# Mutating a minibinder against glucose-6-phosphate isomerase

The target is glucose-6-phosphate isomerase.

Target sequence: MKKEYEKKTVRKLNDMKDRFKNTKGVRGNPLLYTVYINDFRTYETGLTVIEPGTINKEFYMTKGHRHKKPSREIYIPLSGKGKLLLQGAKAKLISMKKGEVYIIPKNQGHRLINTGNKRFEILTIYSKDTGHDYNFKFKKRVFK

Starting binder: DDLPKKLKKMLKRLAKDDDGGSSFSIEVDDDVIKLRLMSPKASDDVMFKLIKDLIFIVFGVDPDDDDFDRLEPIFRYRR

This is the structural model for those sequences.
Amino acid sequence: MKKEYEKKTVRKLNDMKDRFKNTKGVRGNPLLYTVYINDFRTYETGLTVIEPGTINKEFYMTKGHRHKKPSREIYIPLSGKGKLLLQGAKAKLISMKKGEVYIIPKNQGHRLINTGNKRFEILTIYSKDTGHDYNFKFKKRVFK
Amino acid sequence: DDLPKKLKKMLKRLAKDDDGGSSFSIEVDDDVIKLRLMSPKASDDVMFKLIKDLIFIVFGVDPDDDDFDRLEPIFRYRR
């Protein structure tokens, strides 16, 4: 059987504790999400699979970032449901579901959040040479 | 940047070519462009074609030249 991805990124709670409001009393190191990545000429695809759950009522989410070089991205929800957090000057939340395709604006922070009770699976398609702004901070959180 | 206009033209062509009578809507809200399949029954083939057309419009490359078809199983095995 041919492999559907070339590499993967695995994020557990200990990889991103600082991104949650409150991690008190959480035992273990739960899996939050996995990204399965394929490389193409000028773009990559990332199949993002976010587990269901919360950390002290805050839903599991991607680490989130803004790109240094402006580029649009294509987000395709494949299974489950959740929200896209976008942040330019203001933060906003967009409910996402299967059957819809989203083209993301340039120069905004973006984060995917699983607000459902099943895995939230999203295919993301993005340019390879965008860089990451690791100092970017989101102004909004999503609680159960 | 005439991206919403280009997308409307592409969606009309895609809907016309679909045997299942698919139609699409496009909504622009604060720079987010949302495309929705309006058919009662979404075809995985129609969605896969849409994504390839989007890659061409957004990134300026033909995904058929990139072996993108290797990702087709992702769309057929989801529940």

Nothing here is measured: every structure and every effect on binding is a computed prediction.

## Leu3Phe, Leu7Ala, Ile33Met and Ile51Leu

In the starting binder, the first template, Leu3 rests against target Arg72, Leu7 and Ile33 against target Ile103, and Ile51 against target Ile76. Can this mutant out-bind the template?

Prediction: No, it falls short. Phe3 reaches target Ile103, Leu51 adds target Ile125, and Met33 keeps the old contacts, but Ala7 loses touch. The shorter side chain may leave a gap, though no mutation can be singled out.

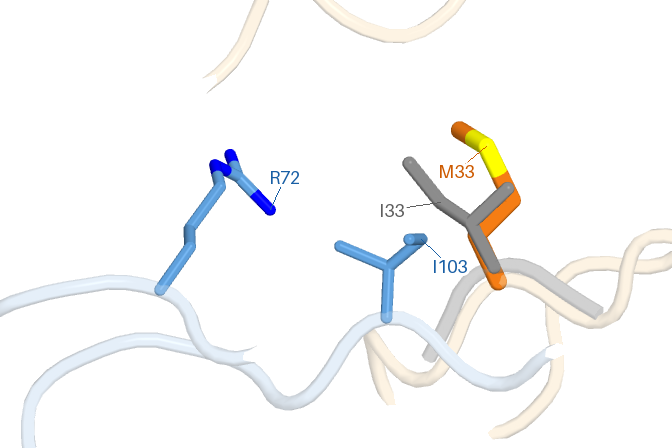
Ile33Met beside target Arg72 and Ile103, with the old side chain gray, the new one orange and target residues blue. Throughout, dashed lines are the polar contacts of just the one model drawn; only those that persist from model to model count as bonds in the text.

## Leu37Met and Asp66Asn

Binder Leu37 makes a backbone hydrogen bond with target Gly99, while Asp66 forms a salt bridge with target Arg41 and a hydrogen bond with target Tyr43. How do Leu37Met and Asp66Asn affect recognition of the target?

Prediction: Recognition looks essentially the same, and the template stays. Met37 keeps the backbone bond. Asn66 loses both partners, suggesting that these polar contacts contribute little.

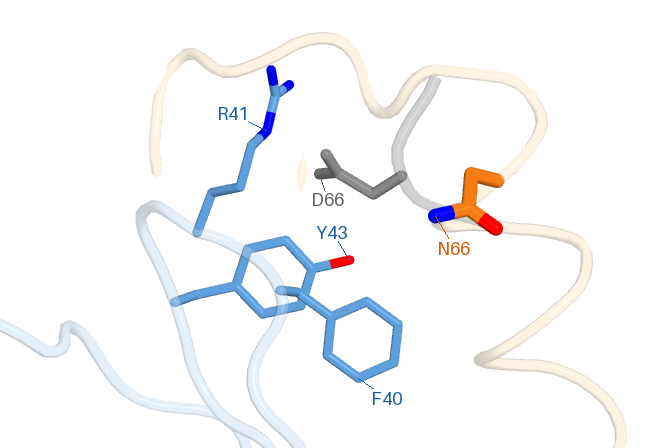
Asp66Asn with target Phe40, Arg41 and Tyr43.

## Ile33Asp and Phe75Met

Ile33, on the binder's second strand, meets target Ile103 through both backbone and side chain. Phe75, on its third helix, touches target Leu78 and Leu123. After Ile33Asp and Phe75Met, how well does it bind?

Prediction: Probably far less well than before. Those contacts survive, and Asp33 even gains a salt bridge with target Arg72. The contacts do not explain the drop, but stripping water from a carboxylate beside target Ile103 may be costly.

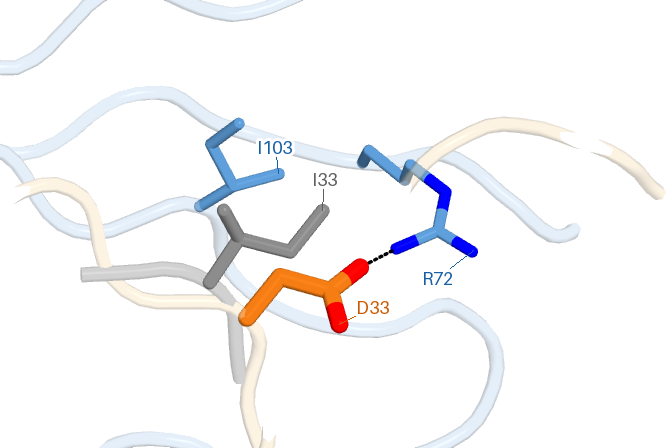
Ile33Asp with target Arg72 and Ile103.

## Leu37Lys, Leu54Lys, Asp67Arg and Arg70Glu

Binder Leu37 bonds to the backbone of target Gly99, Leu54 lies against target Ile74 and Val101, and Asp67 grazes target Phe40. Arg70 engages target Glu6, Asp39 and Phe40. What happens to binding in this mutant?

Prediction: It likely goes down sharply. The binder cannot be placed reliably, so its new contacts are unknown. Plausibly, Lys54 brings charge into a hydrophobic patch and Glu70 repels target Glu6.

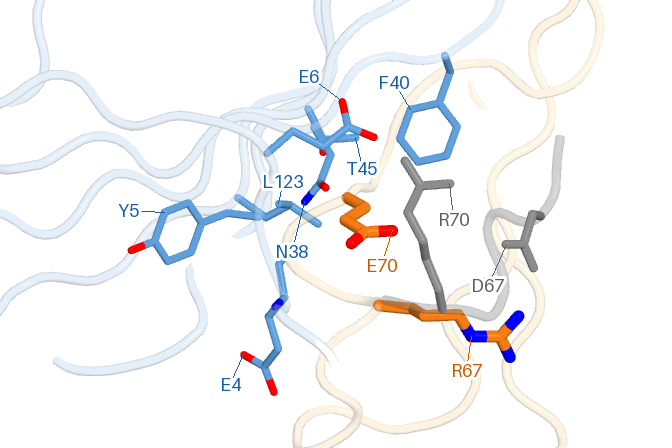
Arg70Glu and Asp67Arg, overlaid on the template's pose, near target Glu6, Asn38 and Phe40.

## Ile55Ser and Phe59Tyr

On the binder's second helix, Ile55 contacts target Tyr43 and Ile125, and Phe59 nestles among target Ile74, Ile125, Tyr126 and Ser127. What are Ile55Ser and Phe59Tyr likely to do to binding?

Prediction: Likely diminish it greatly. Ser55 only brushes the target. Tyr59 hydrogen-bonds to the backbone of target Arg72 and Ile125 but no longer packs against either isoleucine. The new bonds probably cannot repay the lost hydrophobic contact.

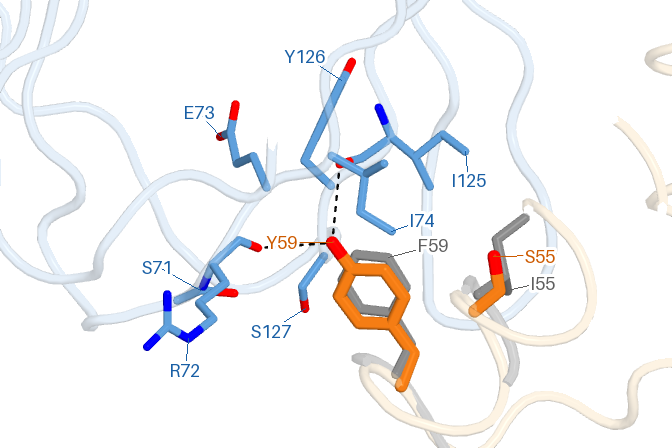
Phe59Tyr and Ile55Ser with target Arg72, Ile74, Ile125 and Tyr126.

## Lys34Leu, Ile55Met, Asp65Leu and Leu71Ala

Binder Lys34 lies along target Glu100 and Tyr102, Ile55 meets target Tyr43 and Ile125, Asp65 skims target Arg41, and Leu71 touches target Phe40 and Thr45. Do these mutations impair binding?

Prediction: Yes, binding is impaired. Leu34 and Met55 keep their partners, Leu65 has none, and Ala71 only grazes target Asn38. Uncovering target Phe40 is a plausible cause, though it is not tested alone.

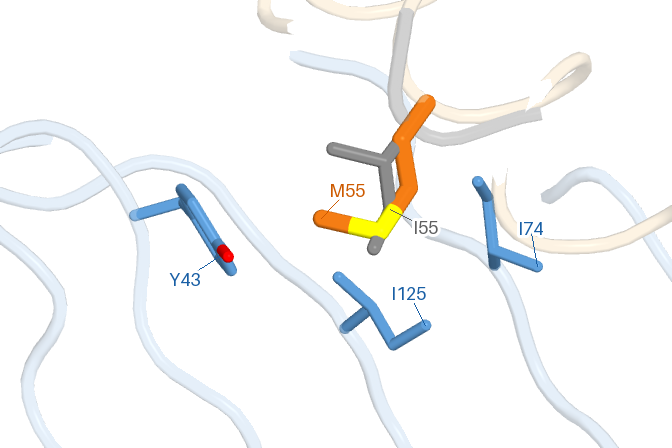
Ile55Met with target Tyr43, Ile74 and Ile125.

## Asp30Tyr, Val32Trp, Phe59Gln and Pro73Asn

Binder Asp30 pairs with target Lys92, Val32 touches target Ile94 and Pro105, and Phe59 occupies the site by target Ile74 and Ile125. Pro73 has no lasting contact. Can this mutant out-bind the template?

Prediction: No, it falls short. Trp32 adds target Leu86 and Tyr102, and Asn73 brushes target Glu4, but Tyr30 loses the salt bridge. Gln59 trades both isoleucines for hydrogen bonds to the target's backbone, probably a poor exchange at a nonpolar site.

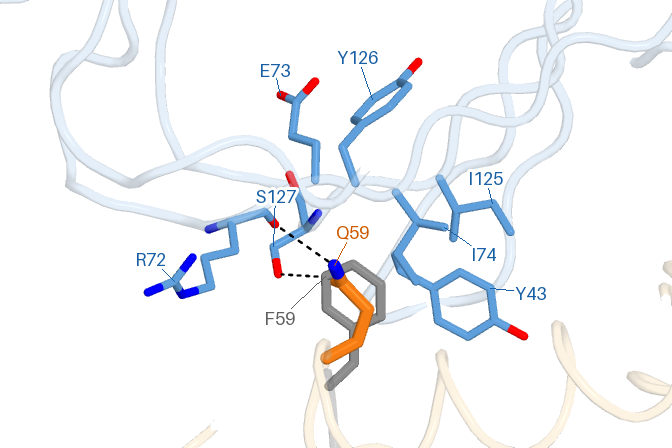
Phe59Gln with target Arg72, Ile74, Ile125 and Ser127.

## Ile33Leu and Asp65Tyr

Binder Ile33 pairs with target Ile103, and Asp65 lightly touches target Arg41. Could you explain the effect of Ile33Leu and Asp65Tyr on recognition?

Prediction: Recognition suffers. Leu33 keeps the same contacts and Tyr65 finds no stable partner, so the contacts explain little. Isoleucine, branched next to the backbone, may suit this strand better than leucine.

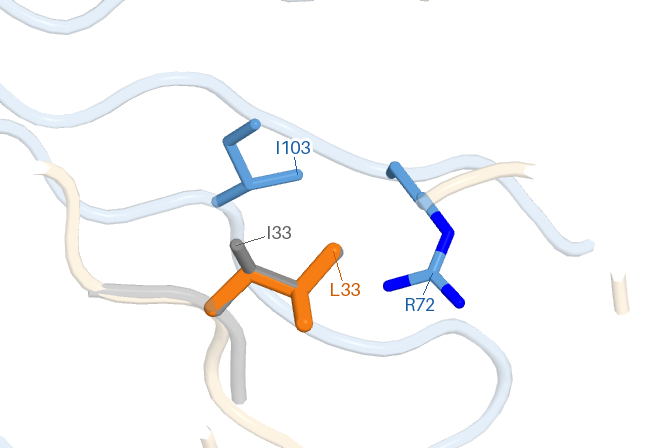
Ile33Leu with target Arg72 and Ile103.

## Arg36Thr and Pro73Lys

Arg36, on the binder's second strand, forms a salt bridge with target Glu100, while Pro73 sits in the third helix without a partner. After Arg36Thr and Pro73Lys, how well does the binder bind?

Prediction: Probably better than before, and this mutant becomes the template. Thr36 and Lys73 only graze the target, but binder Lys34 takes over the bridge to target Glu100, and Asp65 gains one with target Arg41. Threonine favors strands and lysine suits helices better than proline does, so either may steady the fold.

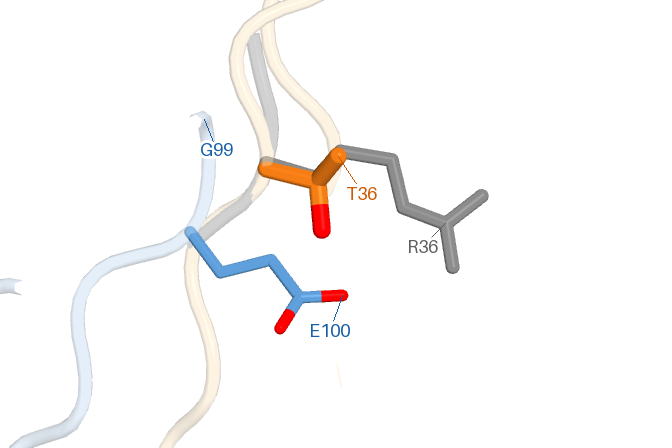
Arg36Thr with target Gly99 and Glu100.

## Leu7Phe, Asp29Asn, Phe59Arg and Phe75Arg

Binder Leu7 touches target Ile103, Asp29 pairs with target Lys92, Phe59 sits by target Tyr43, Ile74 and Ile125, and Phe75 meets target Leu78. What happens to binding in this mutant?

Prediction: It likely goes down steeply. Phe7 holds its contact, but Asn29 and Arg75 lose theirs. Arg59 hydrogen-bonds to target Ser71 and Ser127 and leaves its hydrophobic partners, which may account for much of the loss.

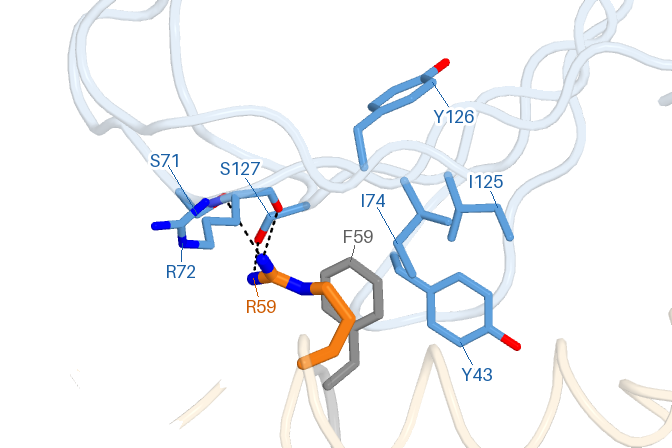
Phe59Arg with target Ser71, Ile74, Ile125 and Ser127.

## Asp1Gln, Leu35Gln, Leu50Glu and Ile55Lys

Binder Asp1 has no regular partner. Leu35 bonds to the backbone of target Val101, Leu50 grazes that valine, and Ile55 rests on target Tyr43 and Ile125. What are these mutations likely to do to binding?

Prediction: Likely diminish it severely. No dependable arrangement of the complex emerges. Two new charges on the second helix may spoil its hydrophobic face.

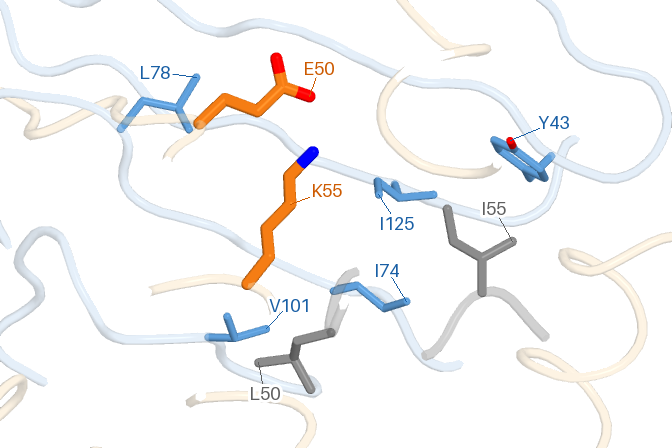
Ile55Lys and Leu50Glu, overlaid on the template's pose, near target Tyr43, Val101 and Ile125.

## Ile33Leu and Phe59Ile

Binder Ile33 lies against target Ile103, and Phe59 spans target Tyr43, Ile74, Ile125, Tyr126 and Ser127. Do Ile33Leu and Phe59Ile impair binding?

Prediction: Yes, binding is impaired. Leu33 preserves its contacts, while Ile59 retains only target Ile74 and Tyr126. Isoleucine may fill the site poorly, but Ile33Leu also appears in an earlier losing mutant and could be responsible.

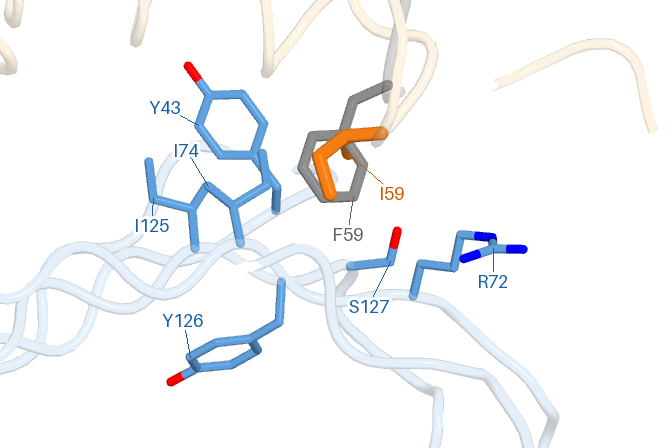
Phe59Ile with target Tyr43, Ile74, Ile125 and Tyr126.

## Asp44Asn, Phe68Ile, Phe75Glu and Tyr77Asp

Binder Asp44 just reaches target Lys98, and Phe68 brushes target Tyr43. Phe75 leans on target Leu78, and Tyr77 on target Lys3. Can this mutant out-bind the template?

Prediction: Yes, it can, and all four mutations are carried forward. Glu75 still touches target Leu78, Asn44 and Ile68 make no stable contact, and Asp77 sits near the like-charged target Glu4. Binder Met47 shifts onto target Leu78 and Val58 gains target Ile103. That repacking may help, but the contacts offer no clear explanation.

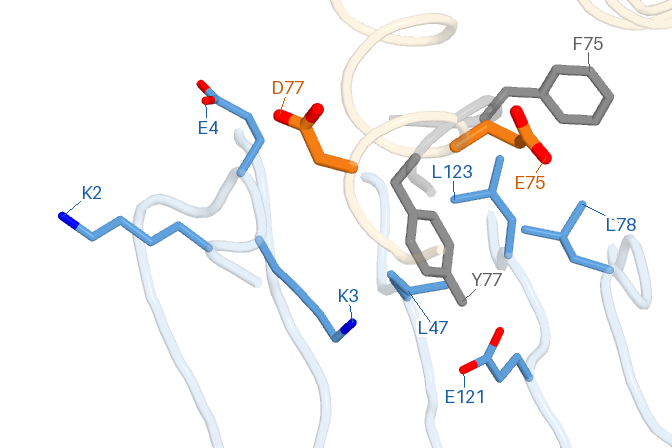
Tyr77Asp and Phe75Glu with target Lys3, Glu4 and Leu78.

## Lys34Val, Leu35Arg, Phe59Met and Arg79Ala

Binder Lys34 bridges to target Glu100, Leu35 bonds to the backbone of target Val101, Phe59 fills the site by target Ile125, and Arg79 skims target Met1. How do these mutations affect recognition?

Prediction: Recognition suffers greatly. Val34 and Arg35 make only glancing contact, and the backbone bonds to target Val101 and Ile103 disappear. Ala79 has no partner, while Met59 keeps most of the old contacts. Disrupted strand pairing seems the likeliest cause.

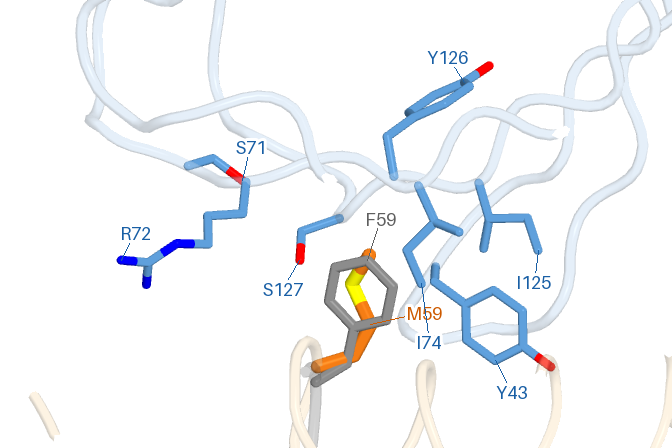
Phe59Met with target Ile74, Ile125, Tyr126 and Ser127.

## Val32Leu and Asp67Glu

Binder Val32 touches target Ile94 and Pro105, while Asp67 rests on target Phe40 and pairs with target Arg41. After Val32Leu and Asp67Glu, how well does the binder bind?

Prediction: Probably about as well as before, so the template stays. Leu32 adds target Leu86, Tyr102 and Ile104. Glu67 swaps the salt bridge for a hydrogen bond to target Tyr43. The changes may cancel, or neither may matter much.

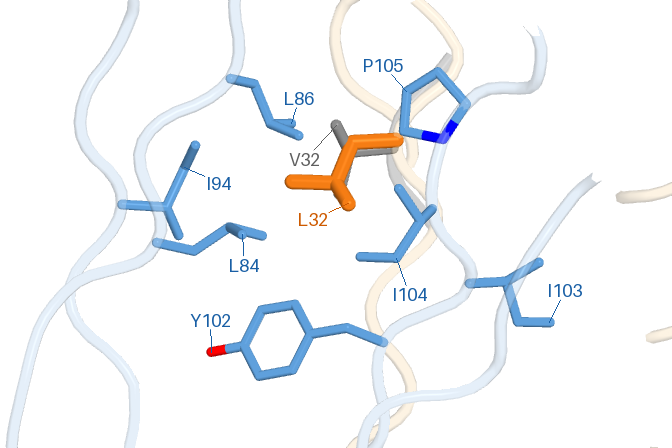
Val32Leu with target Leu86, Ile94, Tyr102, Ile104 and Pro105.

## Lys73Ala and Arg78Tyr

Binder Lys73 grazes target Glu4. Arg78, ending the third helix, lies across target Leu47 and Leu78, bonds to the latter's backbone and forms a salt bridge with target Glu121. What happens to binding with Lys73Ala and Arg78Tyr?

Prediction: It likely goes down. Ala73 loses touch, while Tyr78 keeps both leucines and hydrogen-bonds to target Lys3 and Glu121. A neutral hydroxyl may be a poor substitute for a positive charge beside that glutamate.

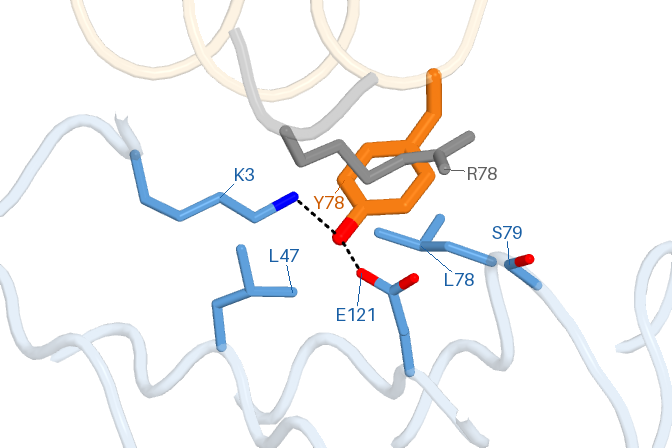
Arg78Tyr, with the template overlaid on the mutant's pose, near target Lys3, Leu47, Leu78 and Glu121.

## Asp2Ser, Ile57Val, Asp77Lys and Arg78Tyr

Binder Asp2 and Ile57 have no lasting target contacts, Asp77 lies near target Glu4, and Arg78 pairs with target Glu121. What are these mutations likely to do to binding?

Prediction: Likely diminish it. Ser2 and Val57 remain uninvolved, Lys77 brushes target Leu47, and Tyr78 again replaces the salt bridge with a hydrogen bond. Two losses sharing Arg78Tyr suggest that arginine matters here, though neither isolates it.

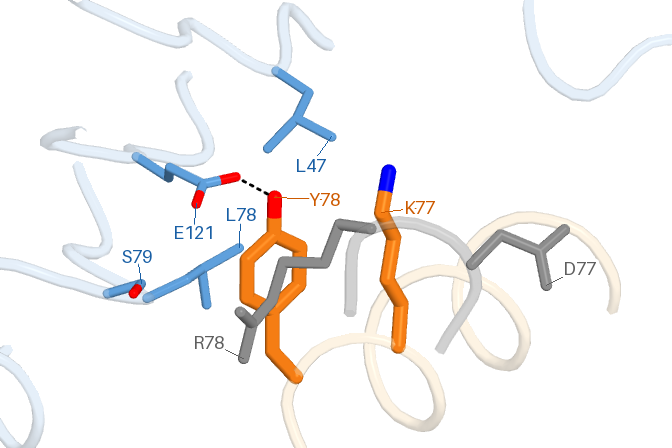
Arg78Tyr and Asp77Lys, with the template overlaid on the mutant's pose, near target Leu47, Leu78 and Glu121.

## Phe59Leu and Asp77Lys

Binder Phe59 contacts target Ile74, Ile125, Tyr126 and Ser127, and Asp77 sits close to target Glu4. Do Phe59Leu and Asp77Lys impair binding?

Prediction: No, binding is left intact, though neither mutation is kept. Leu59 touches target Tyr43, Ile74, Ile125 and Tyr126, and Lys77 meets target Met1, Lys3 and Glu4. A nonpolar side chain reaching both isoleucines may suffice at position 59, unless Lys77 is masking a loss.

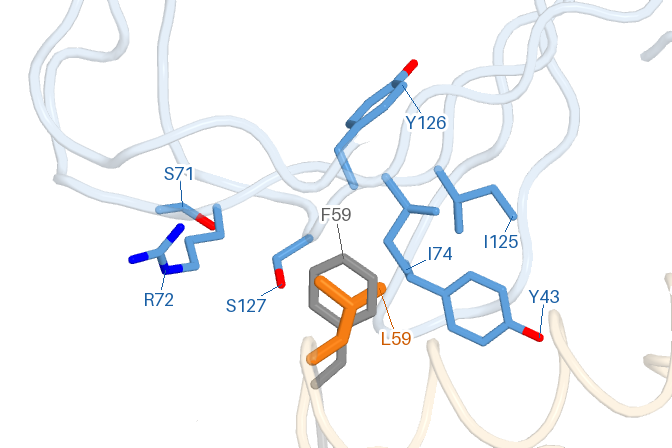
Phe59Leu with target Tyr43, Ile74, Ile125 and Tyr126.

## Leu3Asn, Asp29Glu, Arg70Lys and Ile74Val

Binder Leu3 touches target Arg72, Asp29 pairs with target Lys92, and Arg70 engages target Glu6, Asp39 and Phe40. The binder's own Ile74 contacts target Glu4, Asn38, Phe40 and Leu47. Can this mutant out-bind the template?

Prediction: No, it falls short. Asn3 and Glu29 lose their partners, Lys70 keeps its salt bridge but drops the bond to target Asp39, and Val74 retains only target Leu47. Several small losses may add up.

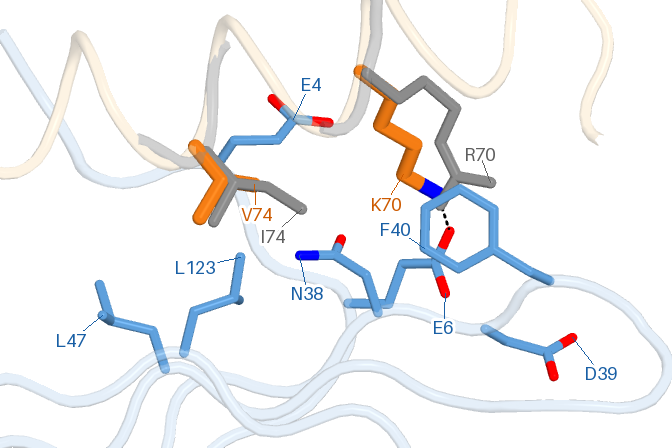
Arg70Lys and Ile74Val with target Glu6, Asn38, Asp39, Phe40 and Leu47.

## What does this target want from a binder?

The best predicted design carries Arg36Thr, Asp44Asn, Phe68Ile, Pro73Lys, Phe75Glu and Tyr77Asp.

Final binder: DDLPKKLKKMLKRLAKDDDGGSSFSIEVDDDVIKLTLMSPKASNDVMFKLIKDLIFIVFGVDPDDDDIDRLEKIERDRR

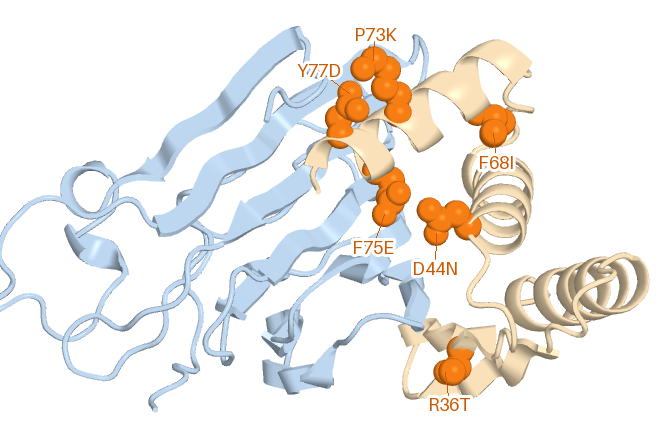
The final complex, with the target pale blue, the binder pale orange and side chains that differ from the start as orange spheres.

The predictions favor a binder strand whose backbone at positions 33, 35 and 37 pairs with target Ile103, Val101 and Gly99. The preferred design has isoleucine at 33, leucine at 35 and a lysine at 34 facing target Glu100.

They also favor a hydrophobic face on the second helix, where binder Ile51, Leu54, Ile55, Val58 and Phe59 cover the patch around target Ile74, Ile76 and Ile125. Leucine appears tolerable at 59, but every mutant with a polar or charged residue at 54, 55 or 59 is predicted to bind less well, even when it gains hydrogen bonds.

On the third helix, they favor Arg70 and Arg78 opposite target Glu6 and Glu121, with Leu71 and Ile74 against target Phe40. Position 75 need not be aromatic, and the contacts of Asp66 seem dispensable.

Because the mutations come in groups, these preferences remain inferences. The predicted gains come from changes around the margins of the interface, and the predicted losses argue against burying charge, trimming well-packed side chains or disturbing the paired strand.